Side-chain replacements in a minibinder against a BON domain-containing protein

The target was a BON domain-containing protein from Planctomycetota.

Target sequence: MTQTPSSRAEHLVPVSVGRTQPDSLDEKSQAVEAQIRRVGRRGLADVHAKAMDGWIVLQGRVPSYYLKQIAQESVRPLAIGMQIRNQIRVCQ

Starting binder sequence: SLSKAEIRRILKEYSPKEAAEIIKEELRELRDRALAASGEERAEILREFREIFSALMSIVMEADAAGDDELVDALESVFDLAVKYYMSLQ

Predicted structure:
């Protein structure tokens, strides 16, 4: 006498619970921008990020190629399974 | 050639500003060799630039984490010059 609950029945429950991960591309964009801010460099203040279908796009202005590369490297851990399009302009 | 070890040796022996000038001169010489090269020789020099990018980025990030602003400023200018030379060779 054994009852074996089916794990498939759990897939029929439409109600979601709270999440600890980003739920939308807007939340992903905010997470990426927060990561850039955590670098703590003043020259990165004009850098912004947008997450879109399969892409993280970096835009804005920096005073050096070093800072352009730093912005990209800082967000790479958040870009797993996505591609980075670095459109940051270097204004020297 | 400018390996990571060679860059660290220069930084140990010279002030940040002096080291930056020495490394910039080495980069200029590398750029000039690439301009005179073609085929596989040129491709190898371009690969050397990419290895230098990796080495410089590693070292500058270490300096940044250590709060050594003078070294960061000096090496940032070196990194930017390396990028400009590499782009001019594409």
């Amino acid at each position: 006498m054994t009852q074996t609950p089916s794990s498939r029945a759990e897939h029929l429950v439409p109600v979601s619970v709270g999440r600890t991960q980003p739920d939308s591309l807007d939340e992903k964009s905010q997470a990426v921008e927060a990561q850039i801010r955590r670098v703590g460099r003043r020259g990165l203040a004009d850098v912004h990020a947008k997450a879109m279908d399969g892409w993280i796009v970096l835009q804005g202005r920096v005073p050096s190629y070093y800072l352009k590369q730093i912005a990209q490297e800082s967000v790479r851990p958040l870009a797993i399974g996505m591609q980075i399009r670095n459109q940051i302009r270097v204004c020297q | 050639s400018l390996s990571k070890a060679e860059i660290r040796r220069i930084l140990k022996e010279y002030s940040p500003k002096e080291a930056a000038e020495i490394i910039k001169e080495e980069l200029r010489e590398l750029r000039d060799r690439a301009l005179a090269a073609s085929g596989e020789e040129r491709a190898e020099i371009l690969r050397e630039f990419r290895e230098i990018f990796s080495a410089l980025m590693s070292i500058v990030m270490e300096a940044d984490a250590a709060g050594d602003d003078e070294l960061v400023d000096a090496l940032e200018s070196v990194f930017d010059l390396a990028v400009k030379y590499y782009m001019s060779l594409q």

All structures and outcomes here are a structural model's predictions, plausible but unconfirmed by measurement.

1. The first mutant had leucine in place of the binder's Met57 (helix 3) and serine in place of Asp80 (helix 4), and was expected to be a far weaker binder than the starting design. Met57 had rested against target Tyr66, Gln69 and Ile70, while Asp80 had hydrogen-bonded to target Gln92 and the backbone of Tyr65 and Tyr66. No reliable bound arrangement emerged, and either shorter side chain could have been responsible.

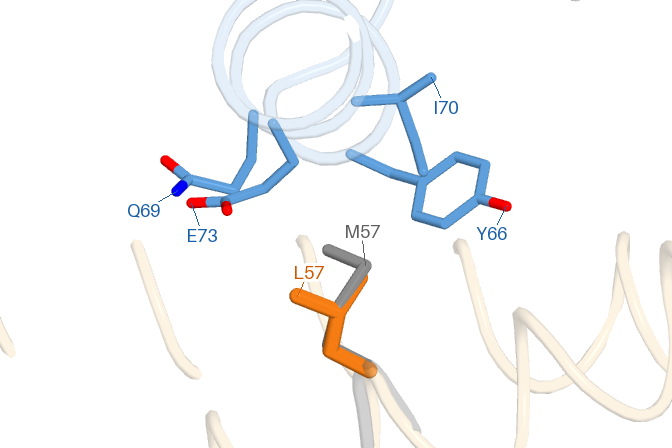
Leucine in place of Met57, overlaid on the earlier pose, with the old side chain gray, the new one orange and target Tyr66, Gln69, Ile70 and Glu73 blue. Only one of the repeated predictions is pictured each time, with dashes for its possible hydrogen bonds; some don't hold up in repeat predictions, and the text doesn't count them.

2. Tyrosine in place of Val60 (helix 3), with glutamate in place of Met87 (helix 4), was expected to give a much weaker binder. Val60 had touched target Tyr66, and Met87 target Tyr65. The mutant could not be placed with confidence, perhaps because the new ring crowded the interface or the new charge suited an aromatic neighbor poorly.

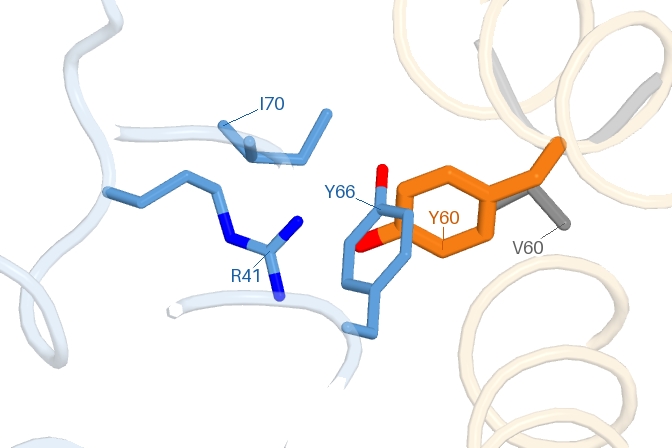
Tyrosine in place of Val60, overlaid on the earlier pose beside target Arg41, Tyr66 and Ile70.

3. With aspartate in place of Val72 and leucine in place of Glu76, both on helix 4, a far weaker binder was expected. Val72 had only grazed target Arg41, whereas Glu76 had formed a salt bridge with it and a hydrogen bond to target Ser64. Leucine can make neither bond, but the pose was uncertain and the replacements' effects could not be separated.

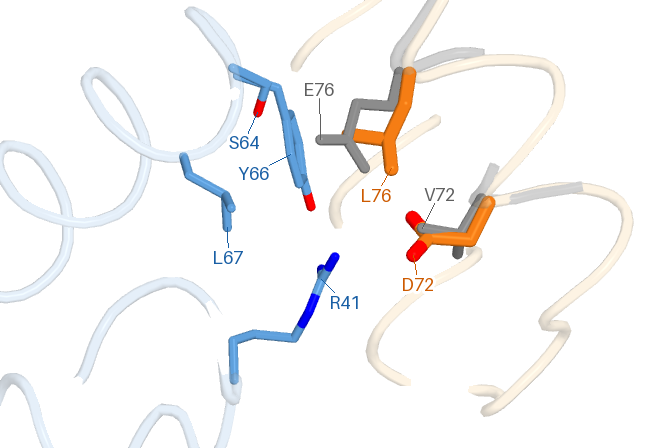
Aspartate in place of Val72 and leucine in place of Glu76, overlaid near target Arg41, Ser64 and Tyr66.

4. A mutant with histidine in place of Phe79, on helix 4, was expected to be a much weaker binder. The phenyl ring had lain against target Tyr65, Tyr66 and Gln69, and without it no convincing complex formed. This patch apparently needed a larger or less polar ring than histidine's.

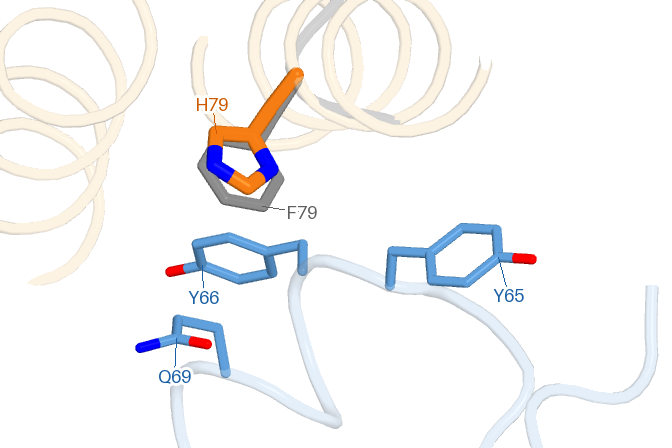
Histidine in place of Phe79, overlaid near target Tyr65, Tyr66 and Gln69.

5. Glutamate in place of Lys84, on helix 4, left predicted binding about the same and was not kept. Lysine had leaned on target Tyr65 and hydrogen-bonded to Gln92, while glutamate only brushed them. Those contacts therefore seemed to contribute little.

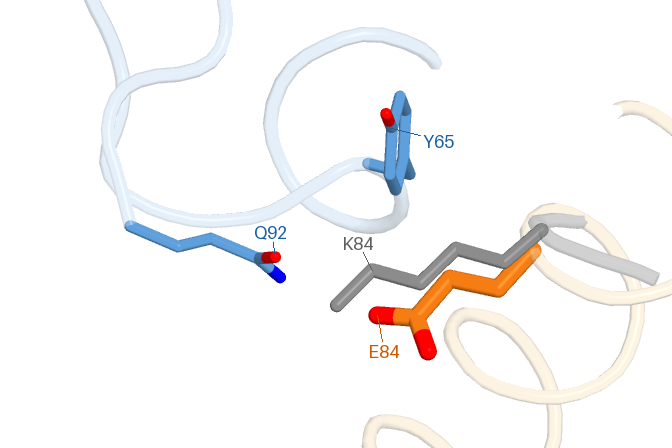
Glutamate in place of Lys84, beside target Tyr65 and Gln92.

6. Putting glutamine in place of Met57 was expected to make a far weaker binder. Glutamine is similar in length, but brings a polar amide where methionine had covered target Tyr66, Gln69 and Ile70. The loss of a dependable pose after this lone replacement suggested that nonpolar contact mattered here.

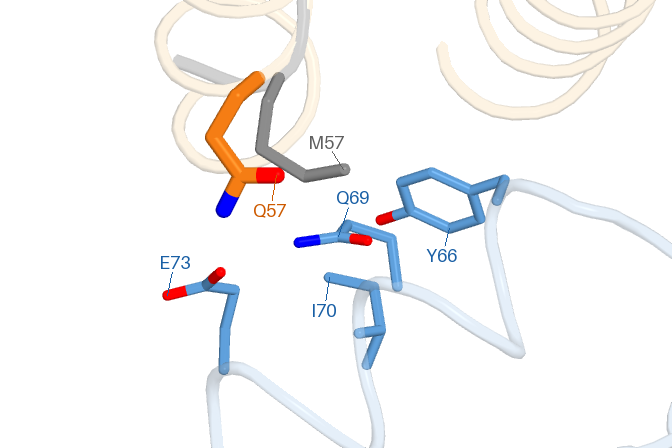
Glutamine in place of Met57, overlaid near target Tyr66, Gln69 and Ile70.

7. Alanine in place of Glu76 came with valine in place of Phe79, and the expectation was a much weaker binder. Alanine could not keep the bonds to target Arg41 and Ser64, and valine offered far less surface to target Tyr65, Tyr66 and Gln69. Either loss might have explained why the binder's placement became doubtful.

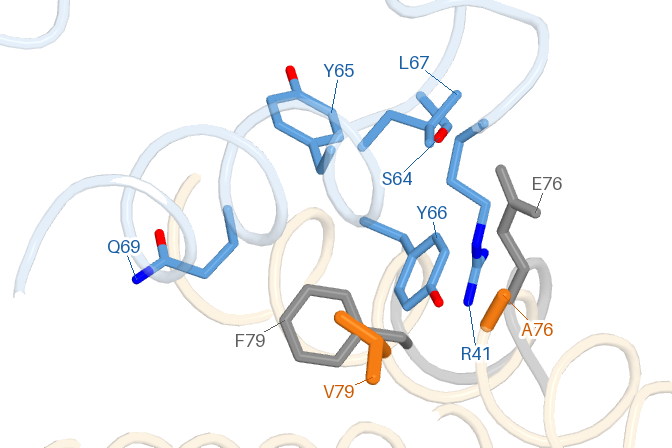
Alanine in place of Glu76 and valine in place of Phe79, near target Arg41, Ser64, Tyr65 and Tyr66.

8. With phenylalanine in place of Met61 (helix 3) and leucine in place of Asp80, the mutant was expected to be a far weaker binder. It had no trustworthy pose. Met61 had scarcely reached target Ile70, so the likelier cause was losing Asp80's hydrogen bonds, including those to the target backbone, although that replacement was not isolated.

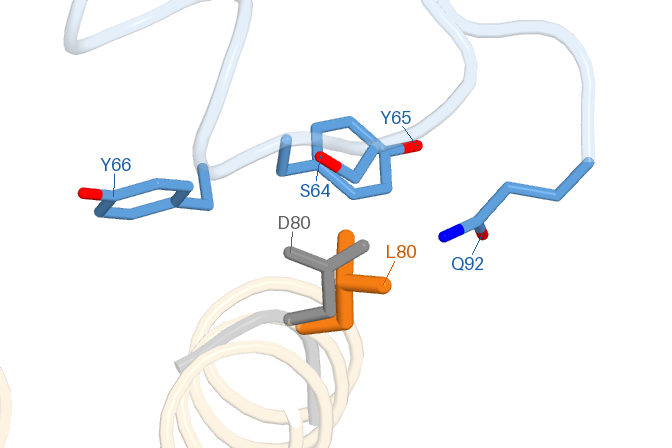
Leucine in place of Asp80, overlaid near target Ser64, Tyr65, Tyr66 and Gln92.

9. Alanine in place of Glu76 came with tyrosine in place of Phe79, and this mutant was expected to be a far stronger binder. It became the current lead. Ala76 gave up the links to target Arg41 and Ser64 but still touched Tyr66, and Tyr79 met target Tyr65, Tyr66 and Gln69 as phenylalanine had. Mutant 7 differed only in having valine at 79, so tyrosine was clearly favored over valine. The contacts did not explain the gain over the start.

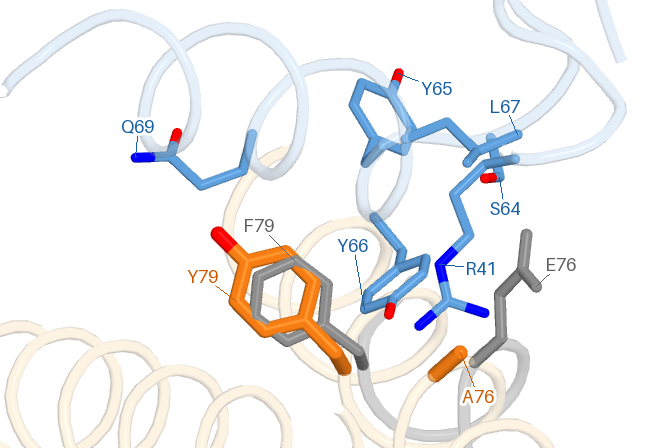
Alanine in place of Glu76 and tyrosine in place of Phe79, near target Arg41, Ser64, Tyr65 and Tyr66.

10. Glutamate in place of Lys84, together with leucine in place of Met87, was expected to yield a stronger binder, and both were carried forward. Met87 had made no lasting contact in mutant 9, whereas Leu87 settled against target Tyr65. Glu84 kept lysine's contacts with target Tyr65 and Gln92, while the binder's Asp80 lost its bond to Gln92. Leucine plausibly supplied the gain, since Glu84 alone had been neutral, though in a different background.

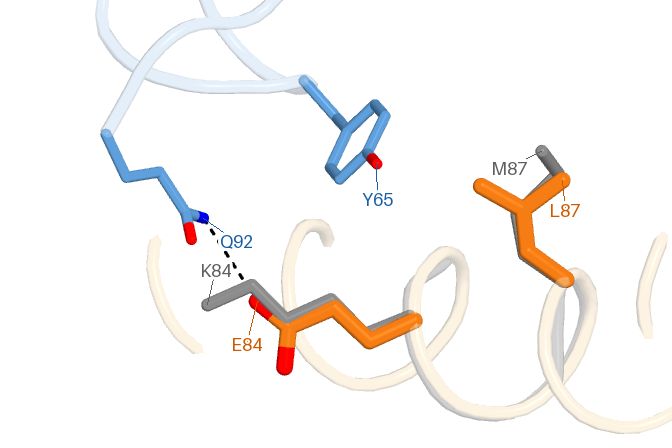
Glutamate in place of Lys84 and leucine in place of Met87, beside target Tyr65 and Gln92.

11. With leucine in place of Met61, the binder was expected to be neither stronger nor weaker, and the current lead stood. Leucine lay against target Glu73 just as methionine had. The binder's Asp80 stopped packing against target Tyr65, at no evident cost.

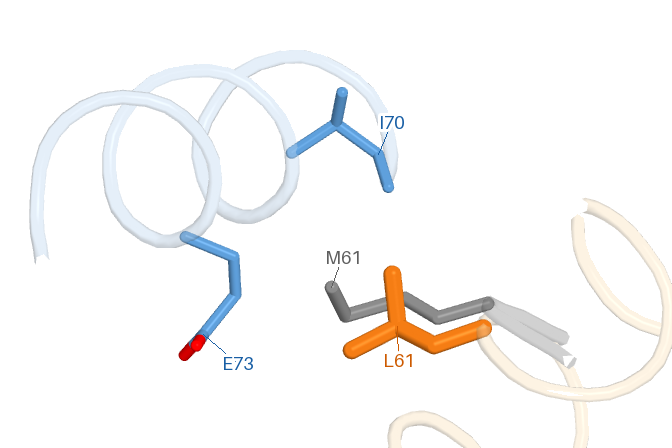
Leucine in place of Met61, beside target Ile70 and Glu73.

12. Leucine in place of Tyr79 was expected to produce a much weaker binder. With the ring gone from target Tyr65, Tyr66 and Gln69, no credible pose remained. Taken with the histidine and valine results, this suggested a need for a large aromatic face, which hydrophobicity alone could not meet.

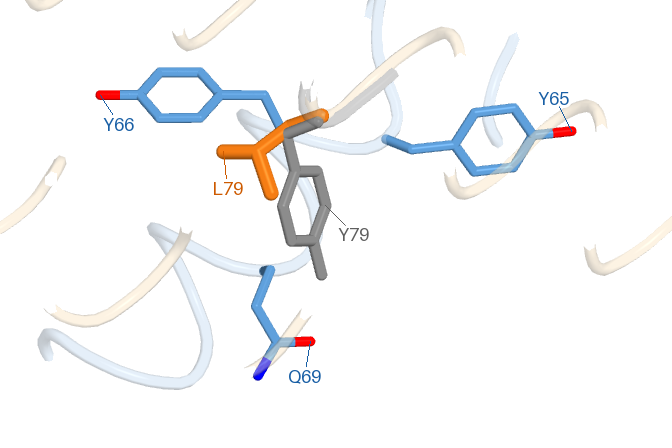
Leucine in place of Tyr79, overlaid near target Tyr65, Tyr66 and Gln69.

13. The mutant with phenylalanine in place of Met61 was expected to bind about as well as the current lead, and was set aside. The ring reached target Ile70 as well as Glu73, while the binder's Asp80 lost its packing against target Tyr65. Extra bulk here brought no apparent net benefit.

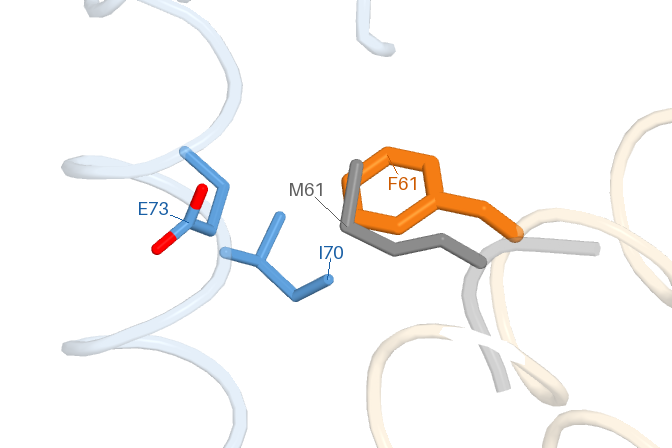
Phenylalanine in place of Met61, beside target Ile70 and Glu73.

14. Given glutamate in place of Met61 and phenylalanine in place of Tyr79, the design was expected to be a far weaker binder. Glu61 put a negative charge close to target Glu73. Phe79 kept the ring's contacts, and Asp80 regained its bond to target Gln92. Repulsion was a reasonable explanation, but the missing tyrosine hydroxyl might also have counted.

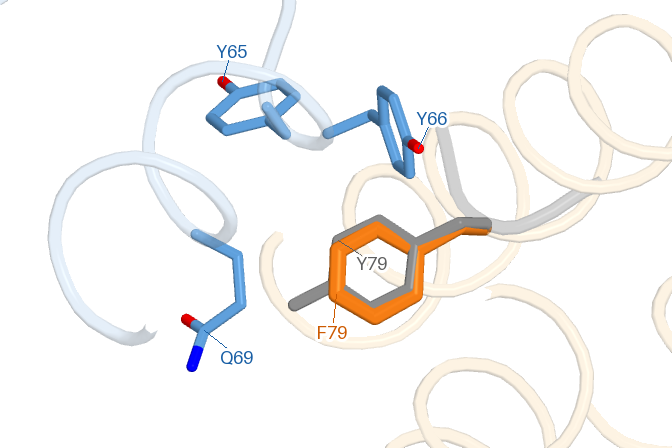
Phenylalanine in place of Tyr79, beside target Tyr65, Tyr66 and Gln69.

15. Leucine in place of Asp64, on helix 3, was expected to make a far stronger binder, and this became the current lead. Aspartate had formed a salt bridge with target Arg41; leucine instead nestled against target Val39, Arg41 and Ile70. Arg41 gained a salt bridge to the binder's Asp69 and contact with its Val72. The binder's Val60 shifted from target Tyr66 to Ile70, and its Glu84 left target Tyr65. The benefit probably came from covering nonpolar surface while the arginine still had an acidic partner.

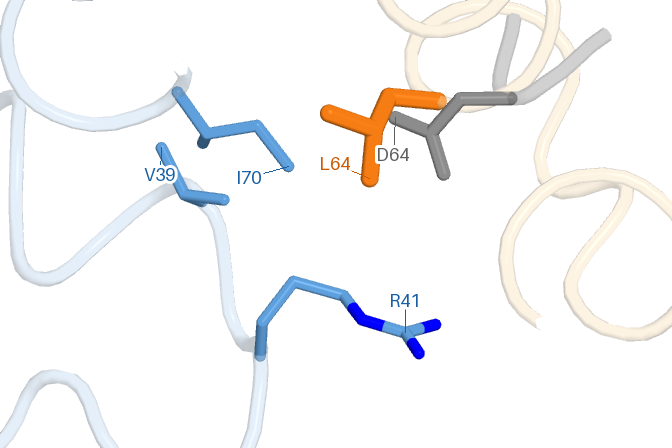
Leucine in place of Asp64, beside target Val39, Arg41 and Ile70.

16. With methionine in place of Ala76, a much weaker binder was expected. Methionine still touched target Tyr66, but that ring lost contact with the binder's Met57 and regained it with Val60. The longer side chain may have disturbed the packing around Tyr66, although the starting design had accommodated glutamate here.

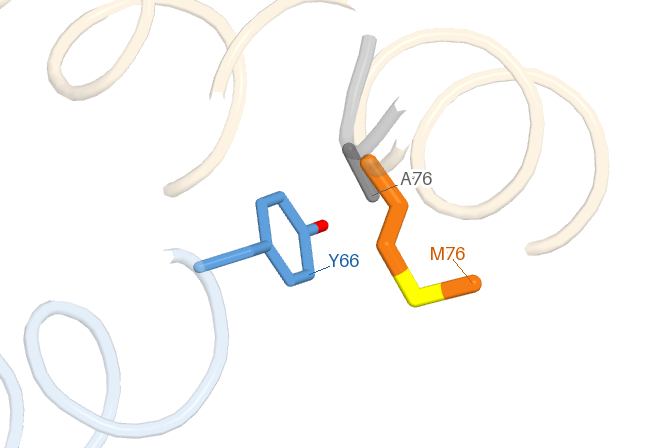
Methionine in place of Ala76, beside target Tyr66.

17. Asparagine in place of Asp69, on helix 4, made little difference to expected binding and was not adopted. The salt bridge to target Arg41 became a hydrogen bond, so a neutral polar partner seemed sufficient at this position.

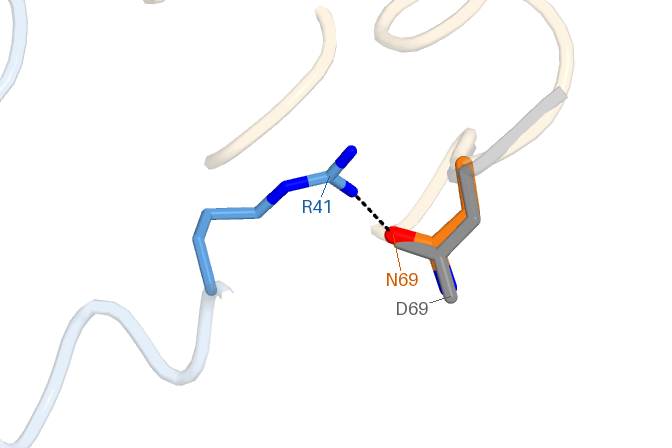
Asparagine in place of Asp69, beside target Arg41.

18. Arginine in place of Leu35 (helix 2), with asparagine in place of Asp68 (a loop), was expected to give a binder of similar strength. Neither position engaged the target consistently before or after, which fitted the outcome, and the current lead was retained.

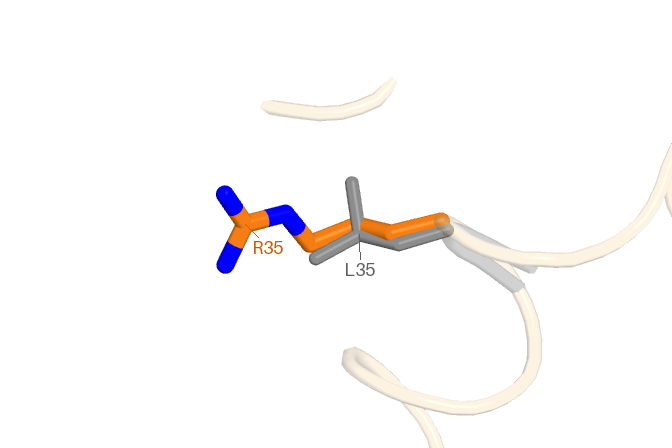
Arginine in place of Leu35, with no target residue near enough to draw.

The best design overall was mutant 15, expected to be a far stronger binder than the start, with a confidently modelled interface. It carried the replacements Leu64, Ala76, Tyr79, Glu84 and Leu87.

Final binder sequence: SLSKAEIRRILKEYSPKEAAEIIKEELRELRDRALAASGEERAEILREFREIFSALMSIVMEALAAGDDELVDALASVYDLAVEYYLSLQ

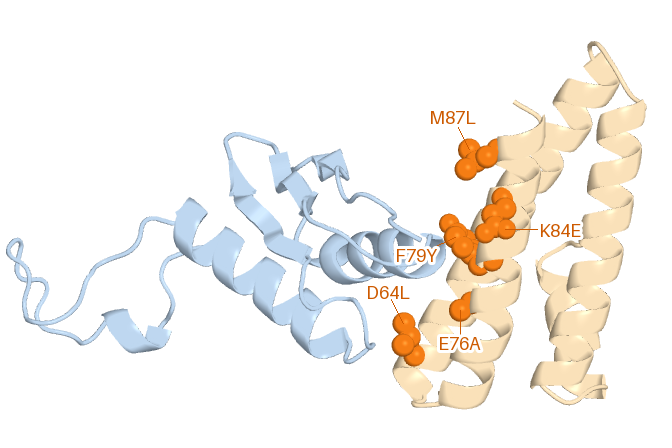
The final complex, with the target pale blue, the binder pale orange and side chains that differ from the start as orange spheres.

The predictions favored a binder whose helices 3 and 4 covered target Tyr65, Tyr66, Gln69 and Ile70 with mostly nonpolar side chains. On helix 3, that meant methionine at 57, valine at 60 and leucine at 64, the last also reaching target Val39 and Arg41. On helix 4, it meant a large aromatic ring at 79, best as tyrosine paired with a small alanine at 76, and Val83 and Leu87 against target Tyr65. Among polar contacts, the binder's Asp80 held the target backbone, and its Asp69 and Asp73 paired with target Arg41. Binder position 69 also accepted asparagine, 84 either charge, and 61 other nonpolar residues.

The predictions disfavored glutamine at binder position 57, methionine at 76, and histidine or aliphatic side chains at 79. Replacing Asp80, putting tyrosine at 60, or adding an acid at 61, 72 or 87 also looked risky, though each was seen only alongside another replacement.